The starting design is a 76-residue minibinder that lies against its target, the preprotein translocase subunit SecB from Flavobacteriales, using one strand and two helices. Every structure and binding outcome described here comes from prediction, and none has been measured.

Target sequence: MENKAAFSLEKYFFSKVDINLENRKSNDLGISFEPSGVFLSDSSSYELKFIFKADTEGGEIPFVAIECVATFKFENVNDIEEIPTYFYRNSIAIIFPYMRAFISTVTLQANIPPVILPTMNLSSLEKPLRENTTQI

Starting binder: RRPNGLRFRLRLDDISPEEAREIMRALGQILRRFRRKADAENFDPEDAEEIDQEFQGELQQVIRKFRRRARIRESQ

Here is the predicted structure of the unmutated complex.
Amino acid sequence: MENKAAFSLEKYFFSKVDINLENRKSNDLGISFEPSGVFLSDSSSYELKFIFKADTEGGEIPFVAIECVATFKFENVNDIEEIPTYFYRNSIAIIFPYMRAFISTVTLQANIPPVILPTMNLSSLEKPLRENTTQI
Amino acid sequence: RRPNGLRFRLRLDDISPEEAREIMRALGQILRRFRRKADAENFDPEDAEEIDQEFQGELQQVIRKFRRRARIRESQ
Repeated sequence: MENKAAFSLEKYFFSKVDINLENRKSNDLGISFEPSGVFLSDSSSYELKFIFKADTEGGEIPFVAIECVATFKFENVNDIEEIPTYFYRNSIAIIFPYMRAFISTVTLQANIPPVILPTMNLSSLEKPLRENTTQI
Repeated sequence: RRPNGLRFRLRLDDISPEEAREIMRALGQILRRFRRKADAENFDPEDAEEIDQEFQGELQQVIRKFRRRARIRESQ
């Protein structure tokens, strides 16, 4: 039945990197990941935005914020309702190693205790991504 | 109404300069291998979660090696 992927990663980049050490008050971090996306029906493409934040004061003001933007292309999807459900899980999993490496690289180079992420259940991000996807 | 994503707590640990150098080397090597897999003609996006788990597993092996060495030195 399935012998070829219905979508592929076209490109990605880290669009925003913000480090403000004045906001780092302890070694106990709150970590958040916030996915969202835009389906572009005229080109059958999808722009995934994936935001990492680290804070120390209950999520109010981050001392590190990093945004990744990734573009995917579909072969036979012309409407947001046609996006296969597995795309939402798999798209995040495709870009996550890049995000993991970048977060650790940036914090190590900033000469602060590095953020080395644990093993994560990425499927928990599927519903938030799907619910925060819009079409233009 | 909570965050539109994933949230958790993480405690930062200091690392030695030697450990930092090894982590940076490992990150570069792992990322290069992942790029080759992701560019391969046979890359299946449905296996992507497994690939991230492999990535993390390799990095954790480097970290565990340093923790094991530290325990040996402290036991003399």

The binder's strand and the loop after it pair with a target strand, with backbone hydrogen bonds running from binder L6, F8, L10 and L12 to target F33, I31, L29 and N27. The binder's first helix lays I23, M24, L27, L31 and F34 along a helical stretch of the target from P97 to Q109. Its second helix runs from target N90 across to I116, and on the way binder D52 forms a salt bridge with target R100. Each step makes one mutation in the running best, which is initially this design.

The first step is R7K, on the binder's strand, where arginine rests against target G30 and forms a salt bridge with target D55. Predicted binding is unchanged, so the starting design stays. Lysine touches target S32 and gives up the salt bridge, which suggests that this charge pair contributes little.

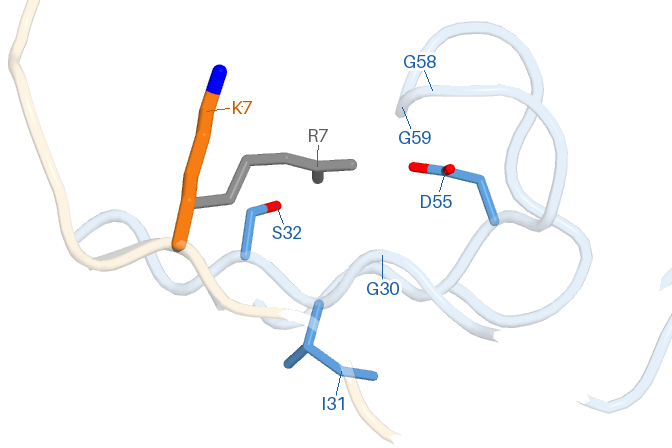
R7K near target G30, S32 and D55, with the old side chain in gray, the new one in orange and target residues in blue. Each close-up shows one of several predicted models, with close polar atoms joined by dashes; the description keeps to bonds found in a majority of the models.

Q56S changes a glutamine in the second helix that touches target R100, P118 and T119 and hydrogen bonds to R100 and the backbone of L117. The modelled interface improves, and this becomes the running best. Serine hydrogen bonds to both the side chain and backbone of target T119. Elsewhere, binder Q53, F55 and R11 gain contact with target T119, R100 and N27, respectively. A shorter polar side chain may let the helix settle closer while still finding hydrogen bond partners.

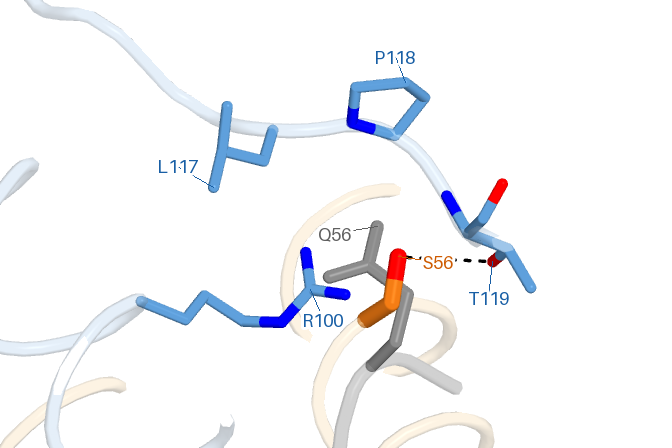
Q56S with target R100, L117, P118 and T119.

Just past the binder's strand, L12V shortens a leucine that contacts target N27, L29, P113 and V115. Predicted binding is improved, and V12 is carried forward alongside S56. Valine keeps the backbone hydrogen bond to target N27 and the same neighbors except V115. Its branched shape may favor the extended backbone here, but the contacts alone do not explain the gain.

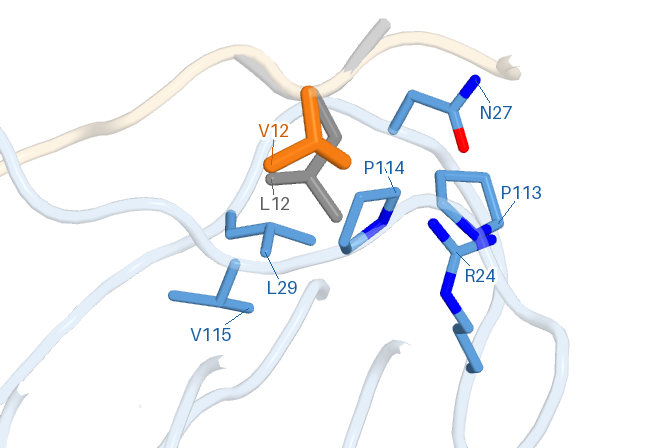
L12V among target N27, L29, P113 and V115.

L10I alters a strand leucine that leans on target I31 and pairs with the backbone of target L29. The modelled interface holds steady, and leucine stays. Isoleucine preserves both interactions and adds packing against target L29 and P118, while binder R11 loses touch with target N27. Either hydrophobic shape seems adequate, and touching more neighbors brings no evident benefit.

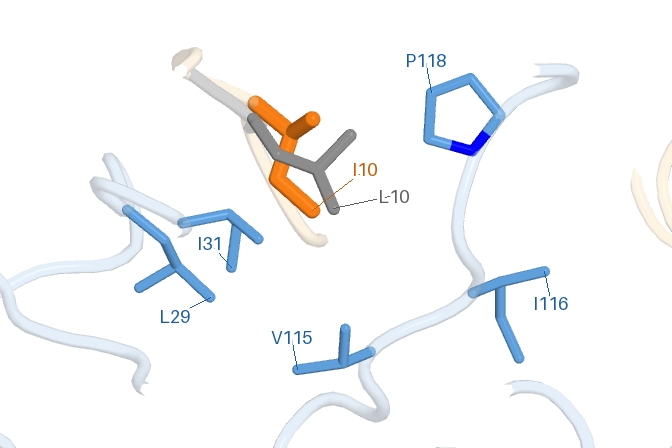
L10I beside target L29, I31 and P118.

In the first helix, L27A trims a leucine that sits against target A101 and S104. The modelled interface deteriorates sharply, and the mutation is dropped. Alanine only grazes target T105, and in the second helix binder A48 and E49 lose contact with target A93 and L122. Because target A101 and S104 are small, the binder probably needs a substantial side chain to fill the space above them.

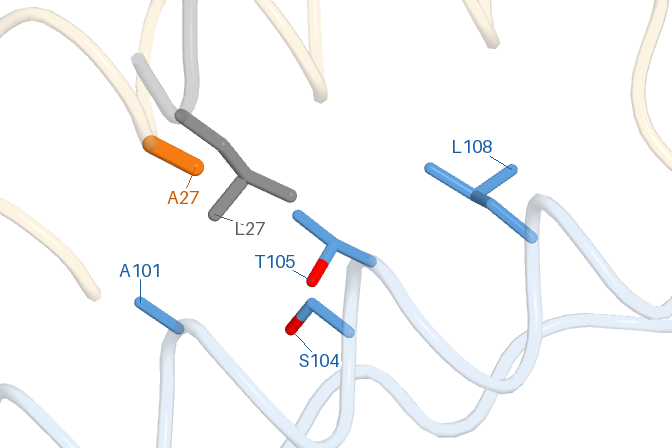
L27A facing target A101, S104, T105 and L108.

R7G removes the strand side chain that meets target G30 and D55 altogether. The mutation is predicted to be harmless, though it is not adopted. Glycine makes only glancing contact with target I31 and S32. Together with the lysine result, this suggests that the strand holds its place without the salt bridge.

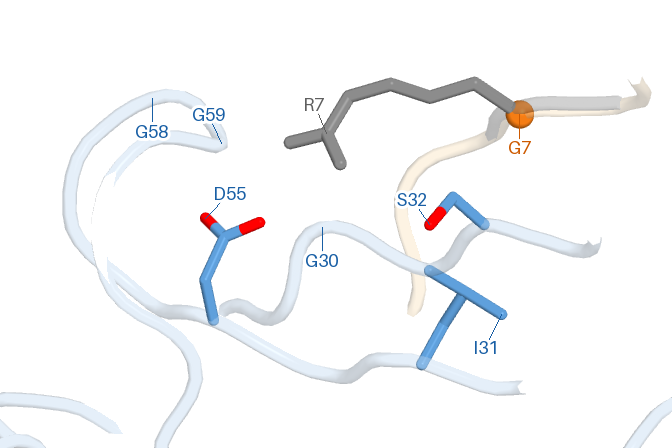
R7G with target G30, I31, S32 and D55.

P3R replaces a proline in the binder's N-terminal loop that has no lasting contact with the target. Predicted binding stays about the same, as does the running best. Arginine finds no steady partner either, and binder D52 loses its contact with target F96 at no apparent cost.

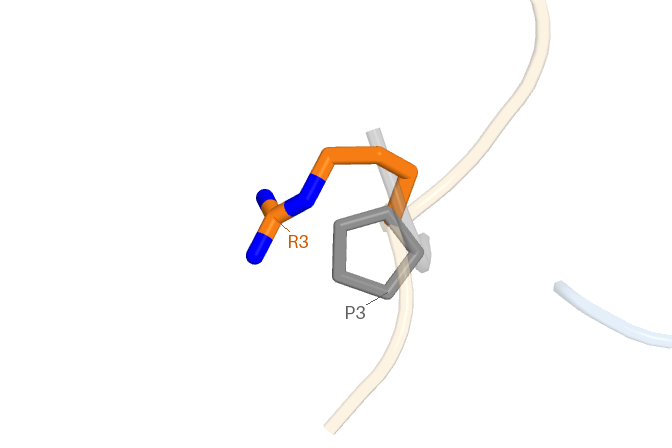
P3R, with no target residue near enough to draw.

E46F puts an aromatic ring in the second helix, where glutamate only brushes target N90. The modelled interface is no better or worse, so glutamate remains. Phenylalanine reaches target K4 and Y86, and binder S56 gains a hydrogen bond to target R100. The ring's new contacts may be too peripheral to matter.

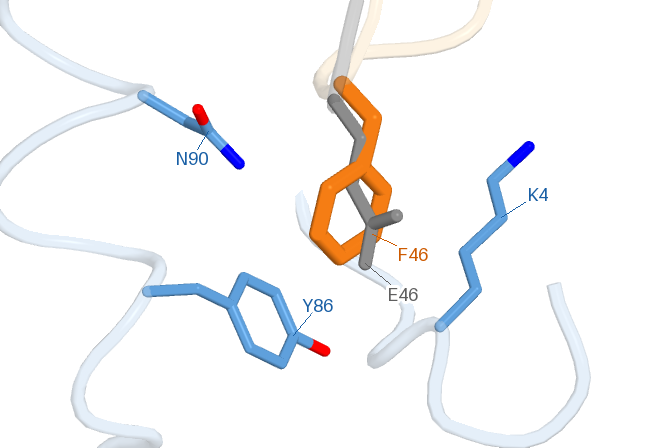
E46F near target K4, Y86 and N90.

L31F enlarges a first-helix leucine that, in the running best, lies against target Y98 and A101. Predicted binding is reduced, and leucine is retained. The ring hardly meets target A101, while binder M24, R35 and E49 lose their packing against target T105, Y98 and L122. Phenylalanine probably fits this space poorly and disturbs how the helices sit.

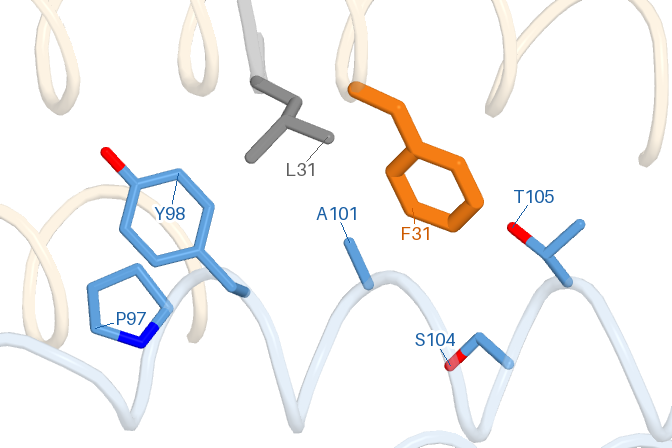
L31F alongside target P97, Y98, A101 and T105.

Back in the N-terminal loop, R2K exchanges an arginine that has no stable partner on the target. This leaves predicted binding unchanged and is not carried forward. Lysine is just as unengaged, as one would expect of a position outside the interface.

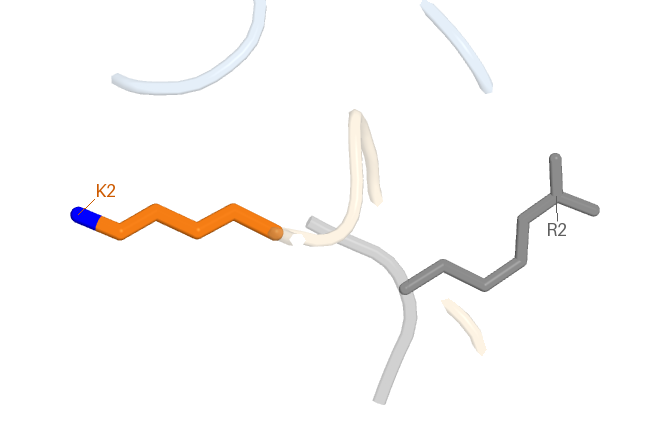
R2K, with the old binder overlaid on the new pose and no target residue close enough to show.

D14P changes an aspartate in the loop between the binder's strand and first helix, where it just skims target P113. The mutation is predicted to be helpful and joins V12 and S56 in the running best. The new proline packs against target P113, binder V12 picks up target V115, and binder S56 hydrogen bonds to target R100. Proline offers a nonpolar surface and restricts the backbone, and either property could help seat the loop.

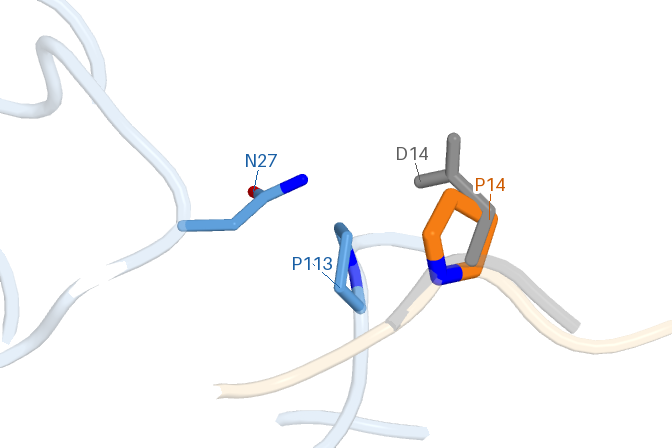
D14P next to target N27 and P113.

In the loop between the binder's helices, F43L replaces a phenylalanine resting on target I94. The modelled interface deteriorates, so the ring stays. Leucine scarcely reaches I94. Binder E49 and F55 gain contacts with target A93 and A101, but binder L6, V12 and R35 lose theirs with target M120, V115 and Y98. The ring's longer reach likely helps anchor this end of the binder.

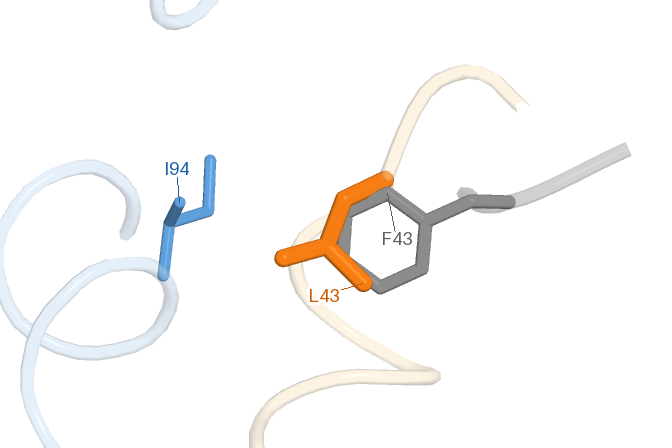
F43L and target I94, with the old binder overlaid on the new pose.

P3R now returns in the updated running best, where the proline still makes no steady target contact. Again predicted binding is unchanged, and proline is kept. Arginine comes just within reach of target P128, apparently too lightly to count.

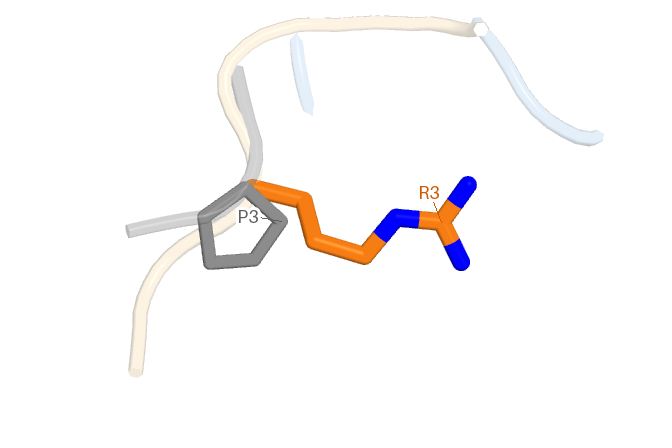
P3R in close-up, with no target residue within drawing distance.

L27A is also repeated, with the binder's leucine still lying on target A101 and S104. Predicted binding is greatly reduced, and the mutation is discarded. This time alanine has no consistent contact at all. Binder P45 and F55 pick up target I94 and A101, but binder V12, F43 and E49 lose interactions with target V115, I94 and L122. A large penalty in two backgrounds strengthens the inference that this leucine supports the wider interface.

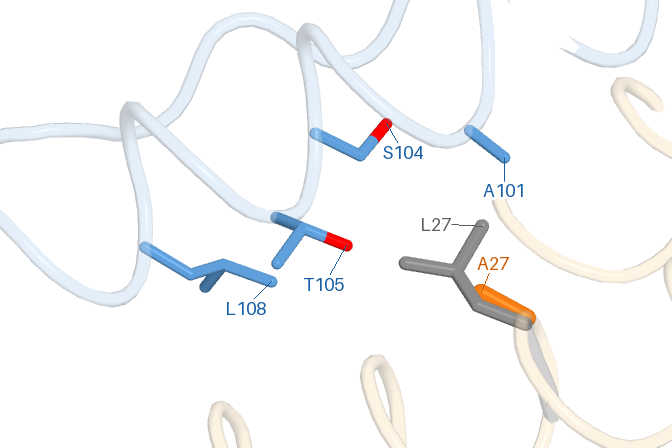
L27A with target A101, S104, T105 and L108.

A38W introduces a tryptophan into the first helix, where alanine lightly touches target Y98. The mutation is predicted to be harmful and is left behind. Tryptophan contacts target L9 and I94, and binder F55 gains target A101, but binder F43 loses its hold on I94. The new ring may be displacing F43, trading a useful contact for a less useful one.

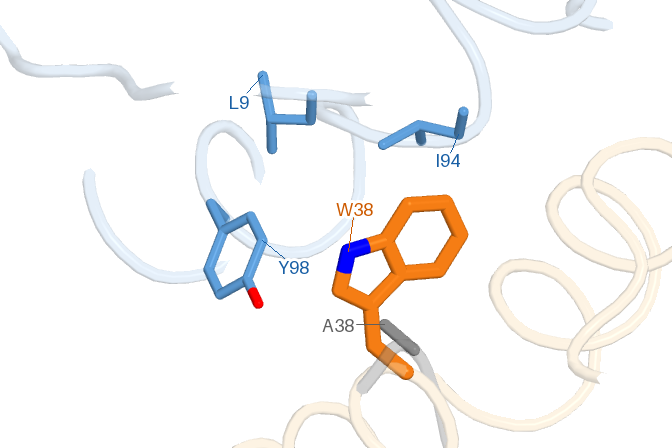
A38W among target L9, I94 and Y98.

F55Q makes a polar substitution in the second helix, where phenylalanine covers target P97 and R100. The modelled interface deteriorates badly, and the running best stands. Glutamine touches both residues and even hydrogen bonds to R100, yet binder V12 loses target V115 and binder R35 loses target Y12 and Y98. A hydrogen bond seems a poor replacement for the broad nonpolar face of the ring.

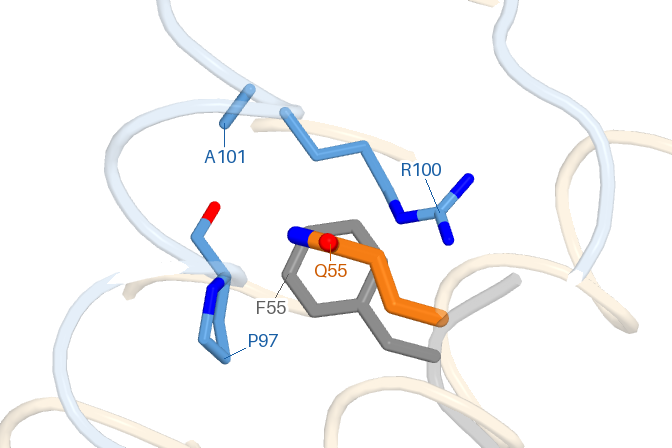
F55Q beside target P97, R100 and A101.

Also in the second helix, A48I adds bulk to an alanine that meets target A93 and I94. Predicted binding falls steeply, so alanine is retained. Isoleucine contacts target N90 and A93 instead. Binder P45 comes away from target F7, binder E49 leaves target L122, and binder D52 trades target P97 for L122. The helix probably passes too close to the target here to accommodate a branched side chain.

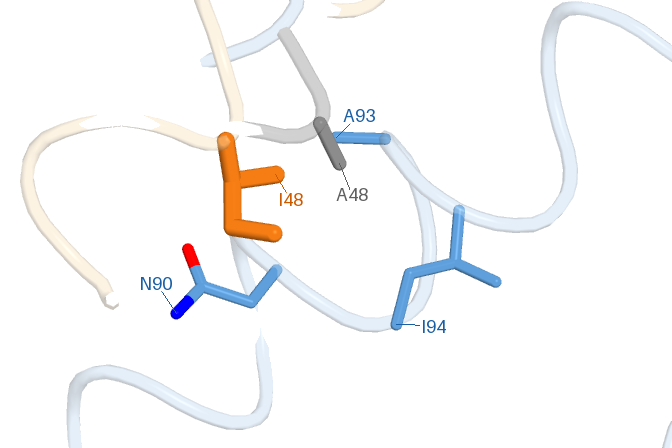
A48I facing target N90, A93 and I94.

On the strand, R9L replaces an arginine that only grazes target L29 and G30. The mutation is predicted to be neutral and is not kept. Leucine touches the same pair just as faintly, so its hydrophobic surface seems to find little use. Binder S56 loses its hydrogen bonds to target R100 and the T119 backbone without an evident penalty.

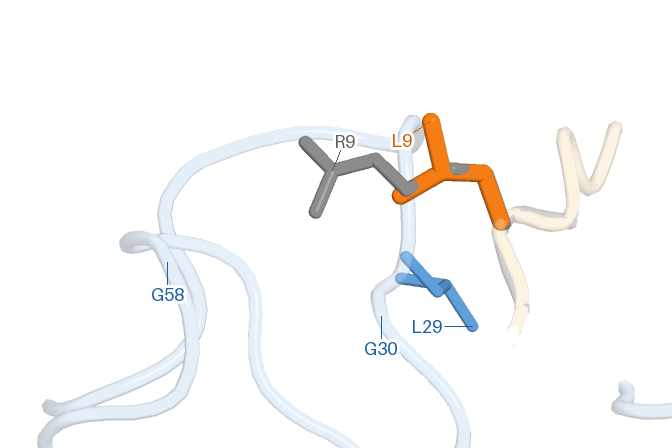
R9L near target L29, G30 and G58.

F55L swaps the binder ring lying over target P97 and R100 for a smaller hydrophobic side chain. It is predicted to be very harmful, and phenylalanine stays. Leucine keeps target R100 but loses P97. Binder P45 shifts from target F7 to I94 and binder D52 gains packing against target R100, while binder V12 and R35 lose target V115 and Y12. Since both glutamine and leucine fall far short, the position likely depends on the size and flat shape of the ring.

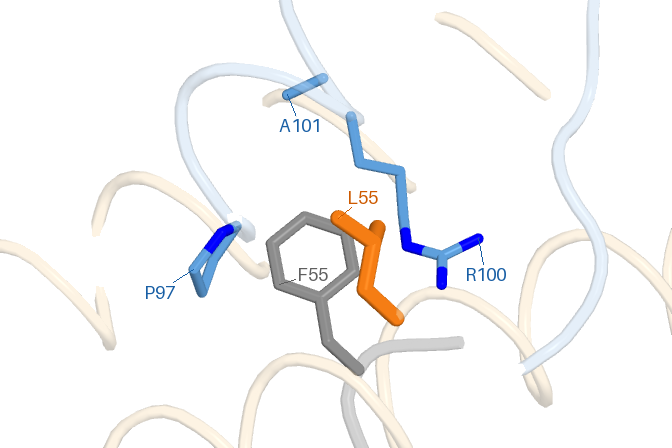
F55L with target P97, R100 and A101.

The best design overall combines L12V, D14P and Q56S. Its predicted binding is greatly improved over the start, and its interface is modelled with confidence.

Final binder: RRPNGLRFRLRVDPISPEEAREIMRALGQILRRFRRKADAENFDPEDAEEIDQEFSGELQQVIRKFRRRARIRESQ

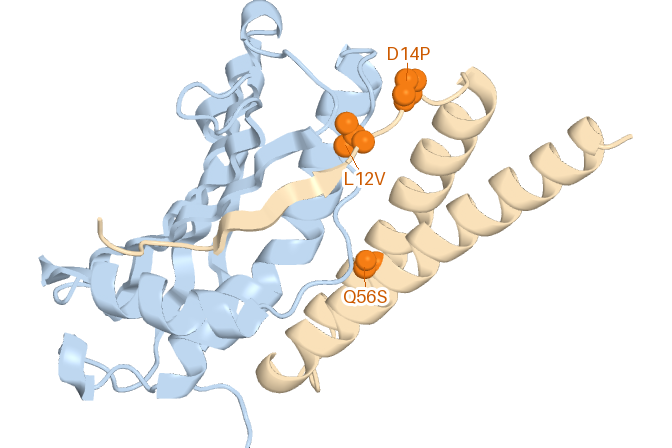
The whole final complex, with the target in pale blue, the binder in pale orange and the side chains that differ from the start as orange spheres.

For this target, the predictions favor a binder that pairs a strand with the backbone of target N27 to F33 and covers the neighboring helical surface with well-fitted hydrophobic side chains. On the binder, that means leucine at 27 over target A101 and S104, leucine at 31 by target Y98 and A101, phenylalanine at 43 on target I94, and phenylalanine at 55 over target P97 and R100. Compact residues are favored elsewhere: alanine at binder 48 against target A93 and I94, valine at 12 and proline at 14 beside target P113, and serine at 56 to hydrogen bond with target T119.

The predictions argue against shrinking binder positions 27, 43 or 55, and against adding bulk at 31, 38 or 48, even when the larger residue makes new contacts. Binder positions 2, 3, 7, 9, 10 and 46 tolerate the substitutions tried, but none of those changes improves predicted binding.